# Shaping an antibody against a streptococcal phage protein

A histidine sits among glutamates on a helix of our target, a phage protein from Streptococcus hyointestinalis. Beside it, strands rich in aromatic side chains and their neighbouring loops complete the site.

Target sequence: MTNEEIEELLSHLKELVARDAFYTVLRGGRKVAIKNELIKKVVPSLKVSDFNKKELDYNGSGEYIFVFITQEGMKFYIKFKFVFNKGKEKVKFISFHYAELRNA

Starting antibody Fv: VH: EVQLVESGGGLVQPGGSLRLSCAASGYTFSDYEIHWVRQAPGKGLEWIGGILPENGRTIFSPKFKGRFTISADTSKNTAYLQMNSLRAEDTAVYYCARTFLLRSFWYWGQGTLVTVSS VL: DIQMTQSPSSLSASVGDRVTITCRASSSDDNIILHWYQQKPGKAPKLLIYSASRLKSGVPSRFSGSRSGTDFTLTISSLQPEDFATYYCQQIDYSSGISTFGQGTKVEIK

The two are predicted to dock like this:
Amino acid sequence: MTNEEIEELLSHLKELVARDAFYTVLRGGRKVAIKNELIKKVVPSLKVSDFNKKELDYNGSGEYIFVFITQEGMKFYIKFKFVFNKGKEKVKFISFHYAELRNA
Amino acid sequence: EVQLVESGGGLVQPGGSLRLSCAASGYTFSDYEIHWVRQAPGKGLEWIGGILPENGRTIFSPKFKGRFTISADTSKNTAYLQMNSLRAEDTAVYYCARTFLLRSFWYWGQGTLVTVSS
Amino acid sequence: DIQMTQSPSSLSASVGDRVTITCRASSSDDNIILHWYQQKPGKAPKLLIYSASRLKSGVPSRFSGSRSGTDFTLTISSLQPEDFATYYCQQIDYSSGISTFGQGTKVEIK
């Protein structure tokens, strides 16, 4: 992704999160649930340099999954996609947890 | 910078076939969908279909399924539109476009003209 | 199949006028994604607005988009000479990925 594309992505994500248009998904209890208050503190500080990768969502209609790894304070692994629910767009956070990364 | 360049347009007889090319550069080709959109002279935009080069999966407008096929060659960073059994109403400028957020067409080529005439 | 009816097909307006263009979906399906494009003569289309109301970076703030039910609206708050163009909506069915364009609206500046 170009820096301009990442900036557009971040602007879109930050706006949805600011108006509470998001939710989290926990799978199999392998991750500690993160409170919405922390999500709303971390997401506004995301920068282009925090972008990690774009993945295909094979479970969706050819949509993308985006991964960010924060550098400020605690390192967070953040994985999300944009979804529609009854004509309303939201962010679905697939992962949002403290990262101890070498290969993840 | 992201660039798309269509080629292969020209004059073809009714019932003929033509393959258009969309050469892509400035990004990881396999990671983004490429779609084909046409525009008949003086008319509106018409979506044909798209491909994800990474796995070769396509989606088509029901109107074009069966006559047109879409493929991609990741070694050449190029997508193709194969058009068969061409008719006069297939005369159009053919664009390729790369998607981004929510399958919006973020980047477009300049188009290539196909004229179907006897 | 979802059809988009775009209106008007053409309009003339003066510099500074407020211009409104509408796309209406043929179905009340809530899974419609809608984008707006501008096309100038002899040029490829350009994305203006994605997801009904999101301005692409670099698009002037006089452009806005909204949705009410099956009605999607593009508004130019104060028409400028460079806004002479044809405008298209594009809908995408979120579940299938099948897409259609509206018929277009030609905006002429007088």

All structures and outcomes here were computed, not measured in a lab. HC and LC mark the antibody's heavy and light chains, each numbered sequentially; residues without either label belong to the target.

In the starting model, CDR-H3 reached from Glu5 and Leu9 on the helix to Phe66, Phe82 and Phe84 on the strands, while CDR-L2 met the histidine, His12.

## Round 1: HC Leu52

Changing HC Leu52 to Tyr left predicted affinity about the same. Both side chains rested against Leu56, so the larger ring found no new partner for CDR-H2, while HC Glu54 and HC Arg103 lost some packing. The starting design stayed.

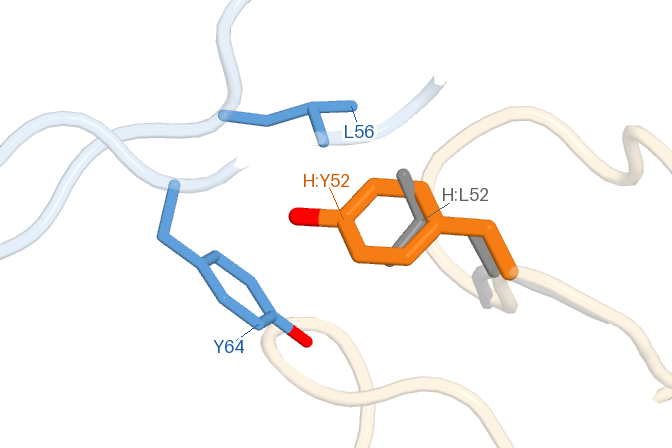
HC Leu52 to Tyr near Leu56 and Tyr64, with the old side chain gray, the new one orange and target residues blue. Dashes in these pictures mark polar contacts in a single prediction; a bond that most other predictions lack is treated as absent in the text.

## Round 2: HC Glu54 and HC Trp106

With HC Glu54 to Arg and HC Trp106 to Gly, predicted affinity fell sharply. The glutamate had touched Leu56 and hydrogen-bonded to Tyr58, and the tryptophan had lain against Glu8. The variant could not be placed reliably, so the charge reversal, the missing ring or both could be responsible.

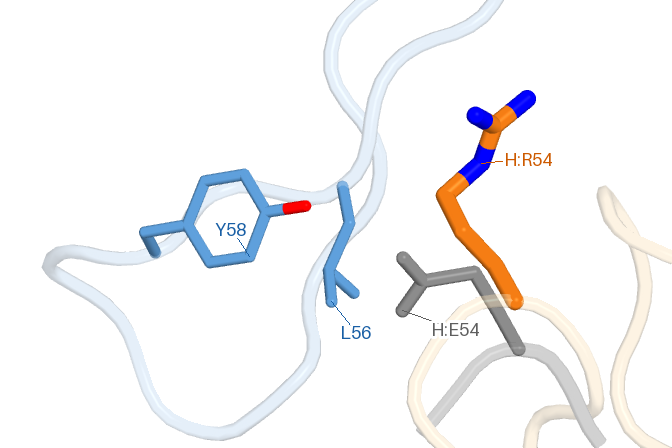
HC Glu54 to Arg beside Leu56 and Tyr58.

## Round 3: LC Arg54 and LC Ser95

LC Arg54 to Leu with LC Ser95 to Tyr made a far poorer predicted binder. In CDR-L2, the arginine had formed a hydrogen bond to His12 and a salt bridge to Glu15; the CDR-L3 serine had no steady partner. Leucine may suit that polar patch badly, but there was no dependable structure to check.

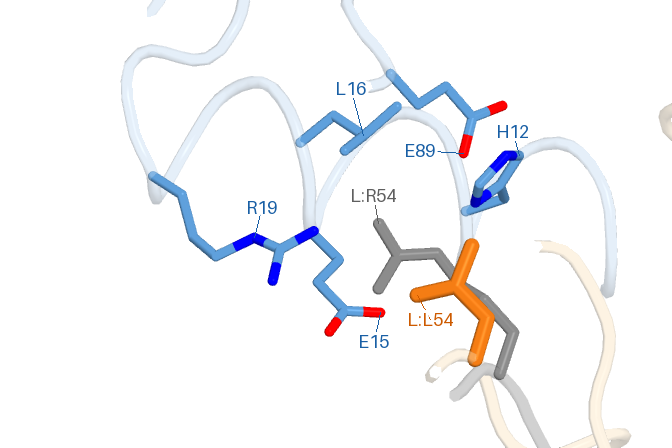
LC Arg54 to Leu near His12, Glu15 and Glu89.

## Round 4: HC Leu52 and LC Asp30

HC Leu52 to Tyr, now paired with LC Asp30 to Leu, brought a predicted gain and became the best design so far. The tyrosine kept Leu56, reached Gly62 and hydrogen-bonded to the Ser61 backbone. In CDR-L1, the leucine retained a backbone bond to Gly87, while LC Asn31 gained bonds to the backbones of Lys86 and Gly87.

Since the tyrosine alone had made little difference, the LC change probably mattered, by itself or in combination. Removing the acid may have let CDR-L1 settle against the target loop.

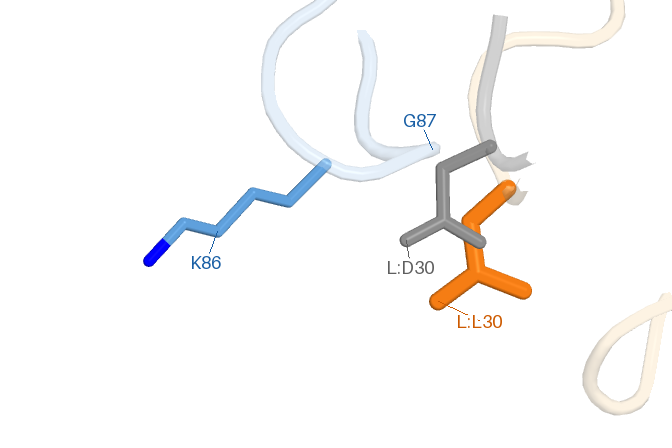
LC Asp30 to Leu beside Lys86 and Gly87.

## Round 5: HC Tyr52 and HC Leu101

After HC Tyr52 to Phe and HC Leu101 to Glu, the modelled interface deteriorated badly, leaving no trustworthy pose. HC Leu101 had nestled among Glu8, Leu9, Phe66 and Phe82. Burying a carboxylate in that mostly greasy spot is probably costly, although the phenylalanine also lacked the hydroxyl that had bonded to Ser61.

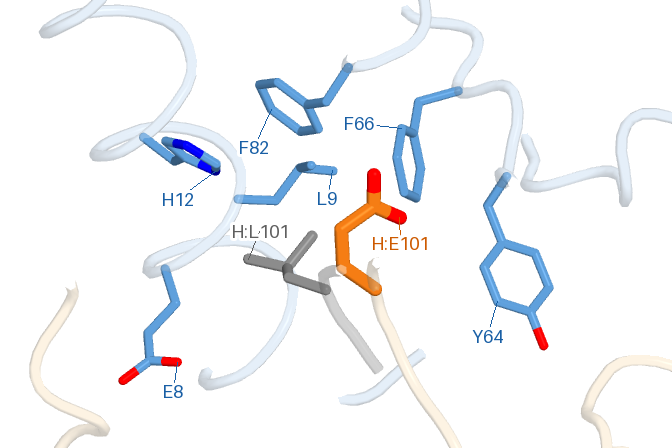
HC Leu101 to Glu among Glu8, Leu9, Phe66 and Phe82.

## Round 6: HC Asp31

HC Asp31 to Tyr was predicted to diminish binding. This CDR-H1 position kept its backbone bond to Lys54, but HC Leu101 lost Phe66 and LC Arg54 lost a hydrogen bond to Ser11. The bulky ring may have shifted the antibody without adding a contact of its own.

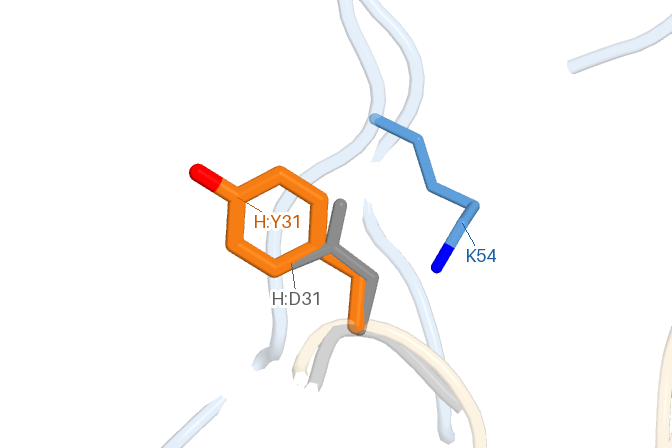
HC Asp31 to Tyr next to Lys54.

## Round 7: HC Arg103 and LC Leu30

Combining HC Arg103 to Gly with LC Leu30 to Glu caused a large predicted loss. The arginine had lain along Ser61 and Gly62, bonding to the Ser61 backbone, and the leucine's backbone had held Gly87. Glycine may have loosened CDR-H3, or an acid may be unwelcome in CDR-L1; the pose was too uncertain to tell.

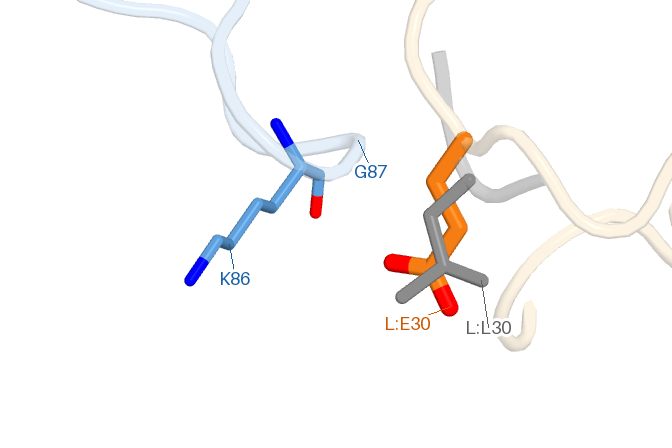
LC Leu30 to Glu near Lys86 and Gly87.

## Round 8: HC Phe100 and HC Tyr107

HC Phe100 to Ile and HC Tyr107 to Asp sent predicted affinity steeply down. The phenylalanine had covered Met1, Glu5 and Phe66, and the tyrosine had hydrogen-bonded to Glu5. No clear arrangement emerged, but lost aromatic surface and a new acid near Glu5 are both plausible causes.

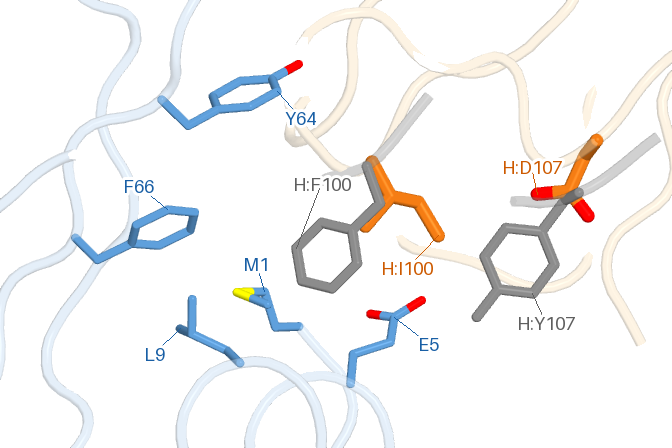
HC Phe100 to Ile and HC Tyr107 to Asp around Met1, Glu5 and Phe66.

## Round 9: LC Ile32 and LC Tyr94

LC Ile32 to Glu plus LC Tyr94 to Phe gave a poorer predicted binder. LC position 32 only grazed Phe84 either way. The new phenylalanine still leaned on Val83 and Phe84 but, lacking a hydroxyl, lost the bond to Glu63. LC Asn31 and LC Arg67 also let go of Gly87. Either change could have contributed.

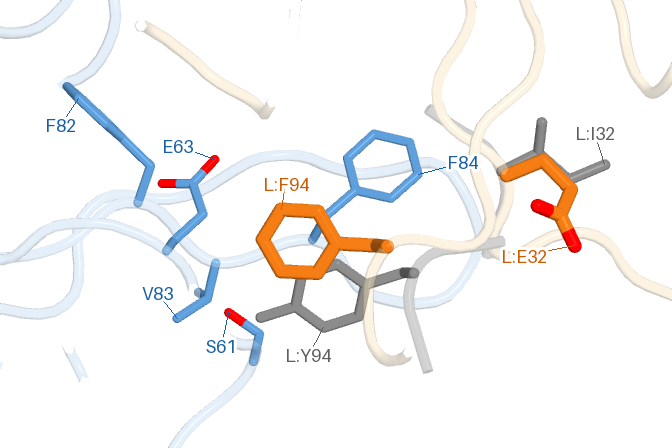
LC Tyr94 to Phe and LC Ile32 to Glu near Glu63, Val83 and Phe84.

## Round 10: LC Ser51

Swapping LC Ser51 to Thr hardly moved predicted affinity and was not kept. The serine's hydrogen bond to Glu89 gave way to faint contact with His12 and Glu89. Meanwhile HC Leu102 traded Phe84 for Glu89, perhaps compensating.

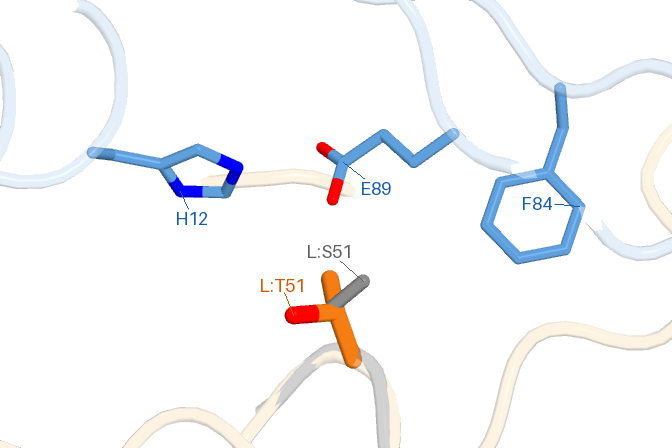
LC Ser51 to Thr with His12, Phe84 and Glu89.

## Round 11: HC Arg57 and LC Ser57

With HC Arg57 to Leu and LC Ser57 to Lys, predicted affinity fell. The lysine kept the backbone bond to Glu8 and added a salt bridge to Glu7, but the arginine's glancing contact with Tyr58 vanished, as did LC Asn31's bond to Gly87. These contacts do not clearly explain the loss, though exposed salt bridges often contribute little.

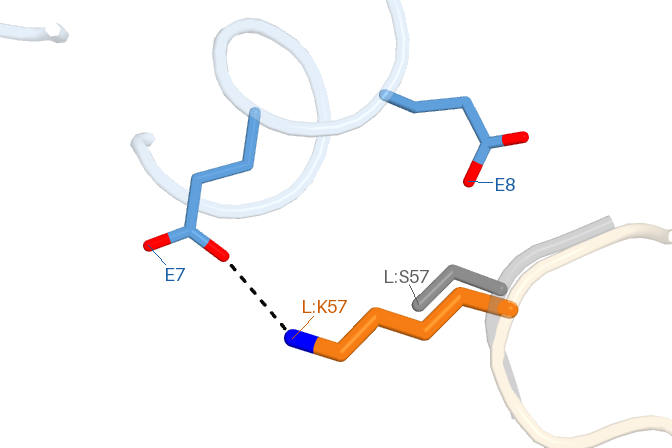
LC Ser57 to Lys beside Glu7 and Glu8.

## Round 12: HC Asp31 and HC Asn55

HC Asp31 to Glu and HC Asn55 to Ser left predicted binding level, so the round 4 design remained. The bond to Lys54 survived, as expected for one made by the backbone, and the serine gave up only a marginal touch on Tyr58.

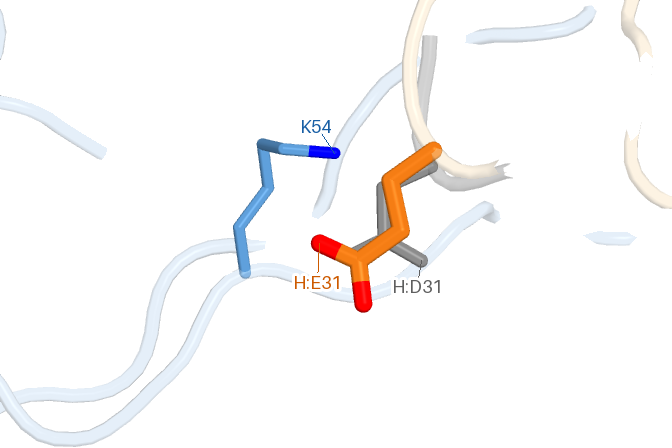
HC Asp31 to Glu next to Lys54.

## Round 13: HC Thr99

Changing HC Thr99 to Asp improved the modelled interface, and the change was carried forward. The threonine had hydrogen-bonded to Tyr64; the aspartate did so too and also pressed against it. Elsewhere in CDR-H3, HC Trp106 gained contact with Glu5. A carboxylate is a strong acceptor for a tyrosine hydroxyl, which may explain the gain.

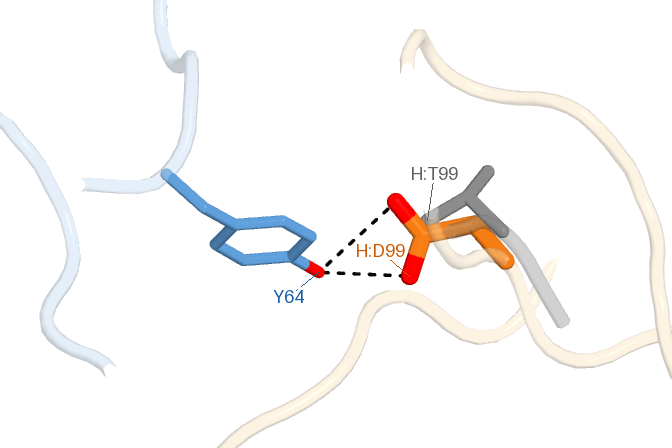
HC Thr99 to Asp beside Tyr64.

## Round 14: LC Ser95

On its own, LC Ser95 to Tyr was predicted to be neutral and was set aside. The serine had skimmed Ser61, and the ring merely brushed Ser61 and Phe84. This points to LC Arg54 to Leu as the likelier problem in round 3, although the surrounding design had since changed.

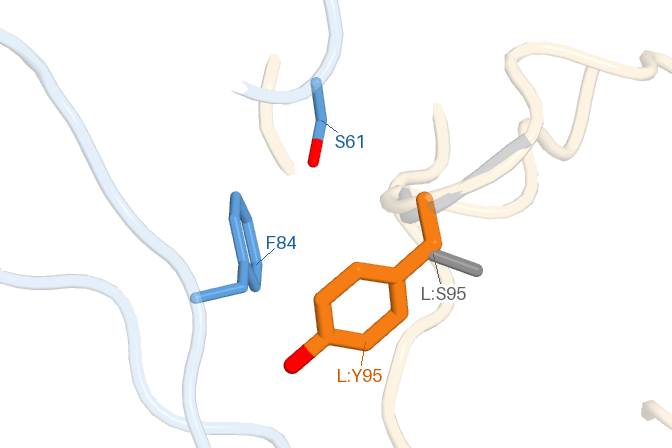
LC Ser95 to Tyr near Ser61 and Phe84.

## Round 15: LC Leu30

After LC Leu30 to Gly, predicted affinity held steady, and the leucine stayed. Gly87 lost its backbone bond to this position and its contact with LC Arg67, while LC Tyr50 gained packing on His12. Glycine's adequacy suggests that round 4 owed more to removing aspartate than to adding leucine.

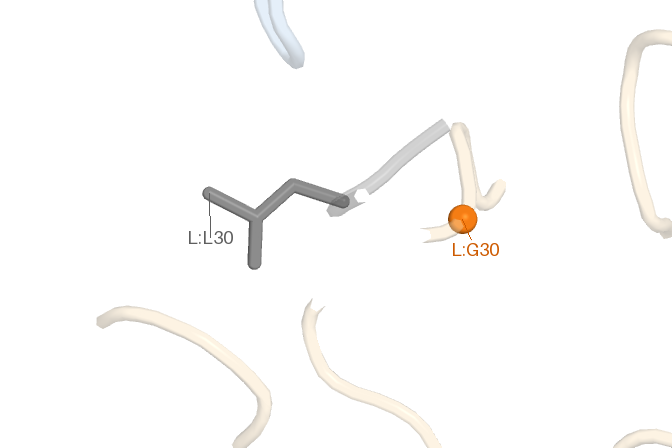
LC Leu30 to Gly, with the old binder laid onto the new pose and no target residue close enough to draw.

## Round 16: HC Tyr32 and LC Arg54

Together, HC Tyr32 to Phe and LC Arg54 to Thr were predicted to boost binding, and both were kept. The tyrosine had touched Lys54, whereas the phenylalanine also reached Met1 and Tyr64. HC Tyr52 gained a bond to Lys54 and packing on Tyr64, and HC Leu101 picked up Phe82.

The threonine stayed against His12 but gave up the hydrogen bond to it and the Glu15 salt bridge, so neither appears essential. A less polar ring may have seated the heavy chain more snugly, but the two changes were never tested apart.

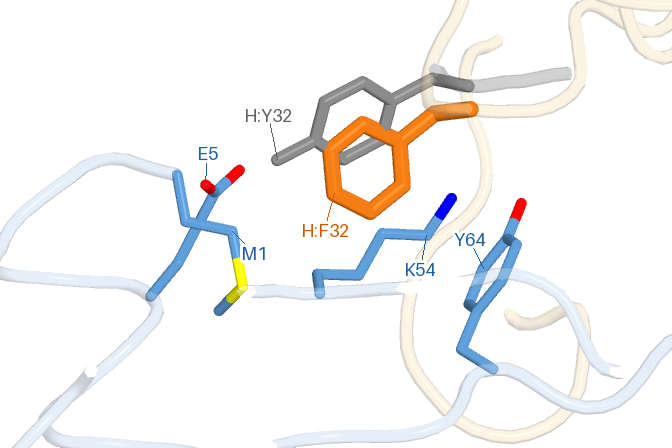
HC Tyr32 to Phe among Met1, Glu5, Lys54 and Tyr64.

## The final design

Round 16 gave the best design overall, a far better predicted binder than the start. It carried HC Tyr32 to Phe, HC Leu52 to Tyr, HC Thr99 to Asp, LC Asp30 to Leu and LC Arg54 to Thr.

Final sequence: VH: EVQLVESGGGLVQPGGSLRLSCAASGYTFSDFEIHWVRQAPGKGLEWIGGIYPENGRTIFSPKFKGRFTISADTSKNTAYLQMNSLRAEDTAVYYCARDFLLRSFWYWGQGTLVTVSS VL: DIQMTQSPSSLSASVGDRVTITCRASSSDLNIILHWYQQKPGKAPKLLIYSASTLKSGVPSRFSGSRSGTDFTLTISSLQPEDFATYYCQQIDYSSGISTFGQGTKVEIK

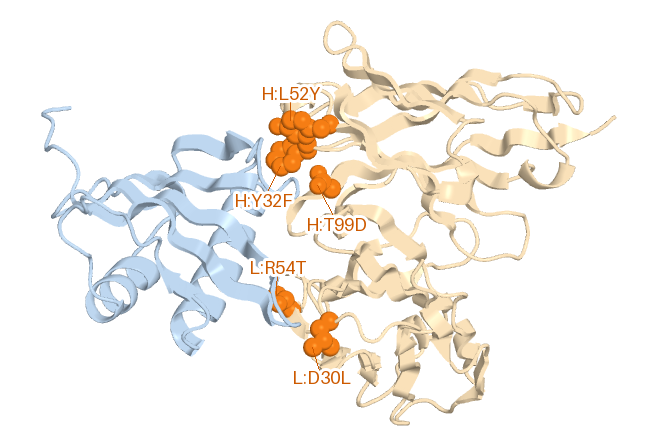
The final complex, with the target pale blue, the binder pale orange and side chains that differ from the start as orange spheres.

## What this target wants

The predictions favor a hydrophobic CDR-H3 centre, with HC Phe100 and HC Leu101 covering Met1, Leu9, Phe66 and Phe82. Around Tyr64, they favor an acceptor, HC Asp99, the only change that helped alone, accompanied by rings at HC positions 32 and 52.

The best model met the helix's Glu5 and Glu8 with HC Arg98, HC Trp106, HC Tyr107 and LC Tyr50, while HC Arg103 and LC Tyr94 hydrogen-bonded to Ser61 and Glu63. Uncharged residues suited LC position 30, and polar arginine or threonine suited LC position 54 beside His12.

The predictions argue against acids in the hydrophobic centre or at LC position 30, stripping large side chains from CDR-H3, leucine at LC position 54 and tyrosine at HC position 31. All but the last of these warnings rest on paired changes, so the blame on any single residue remains an inference.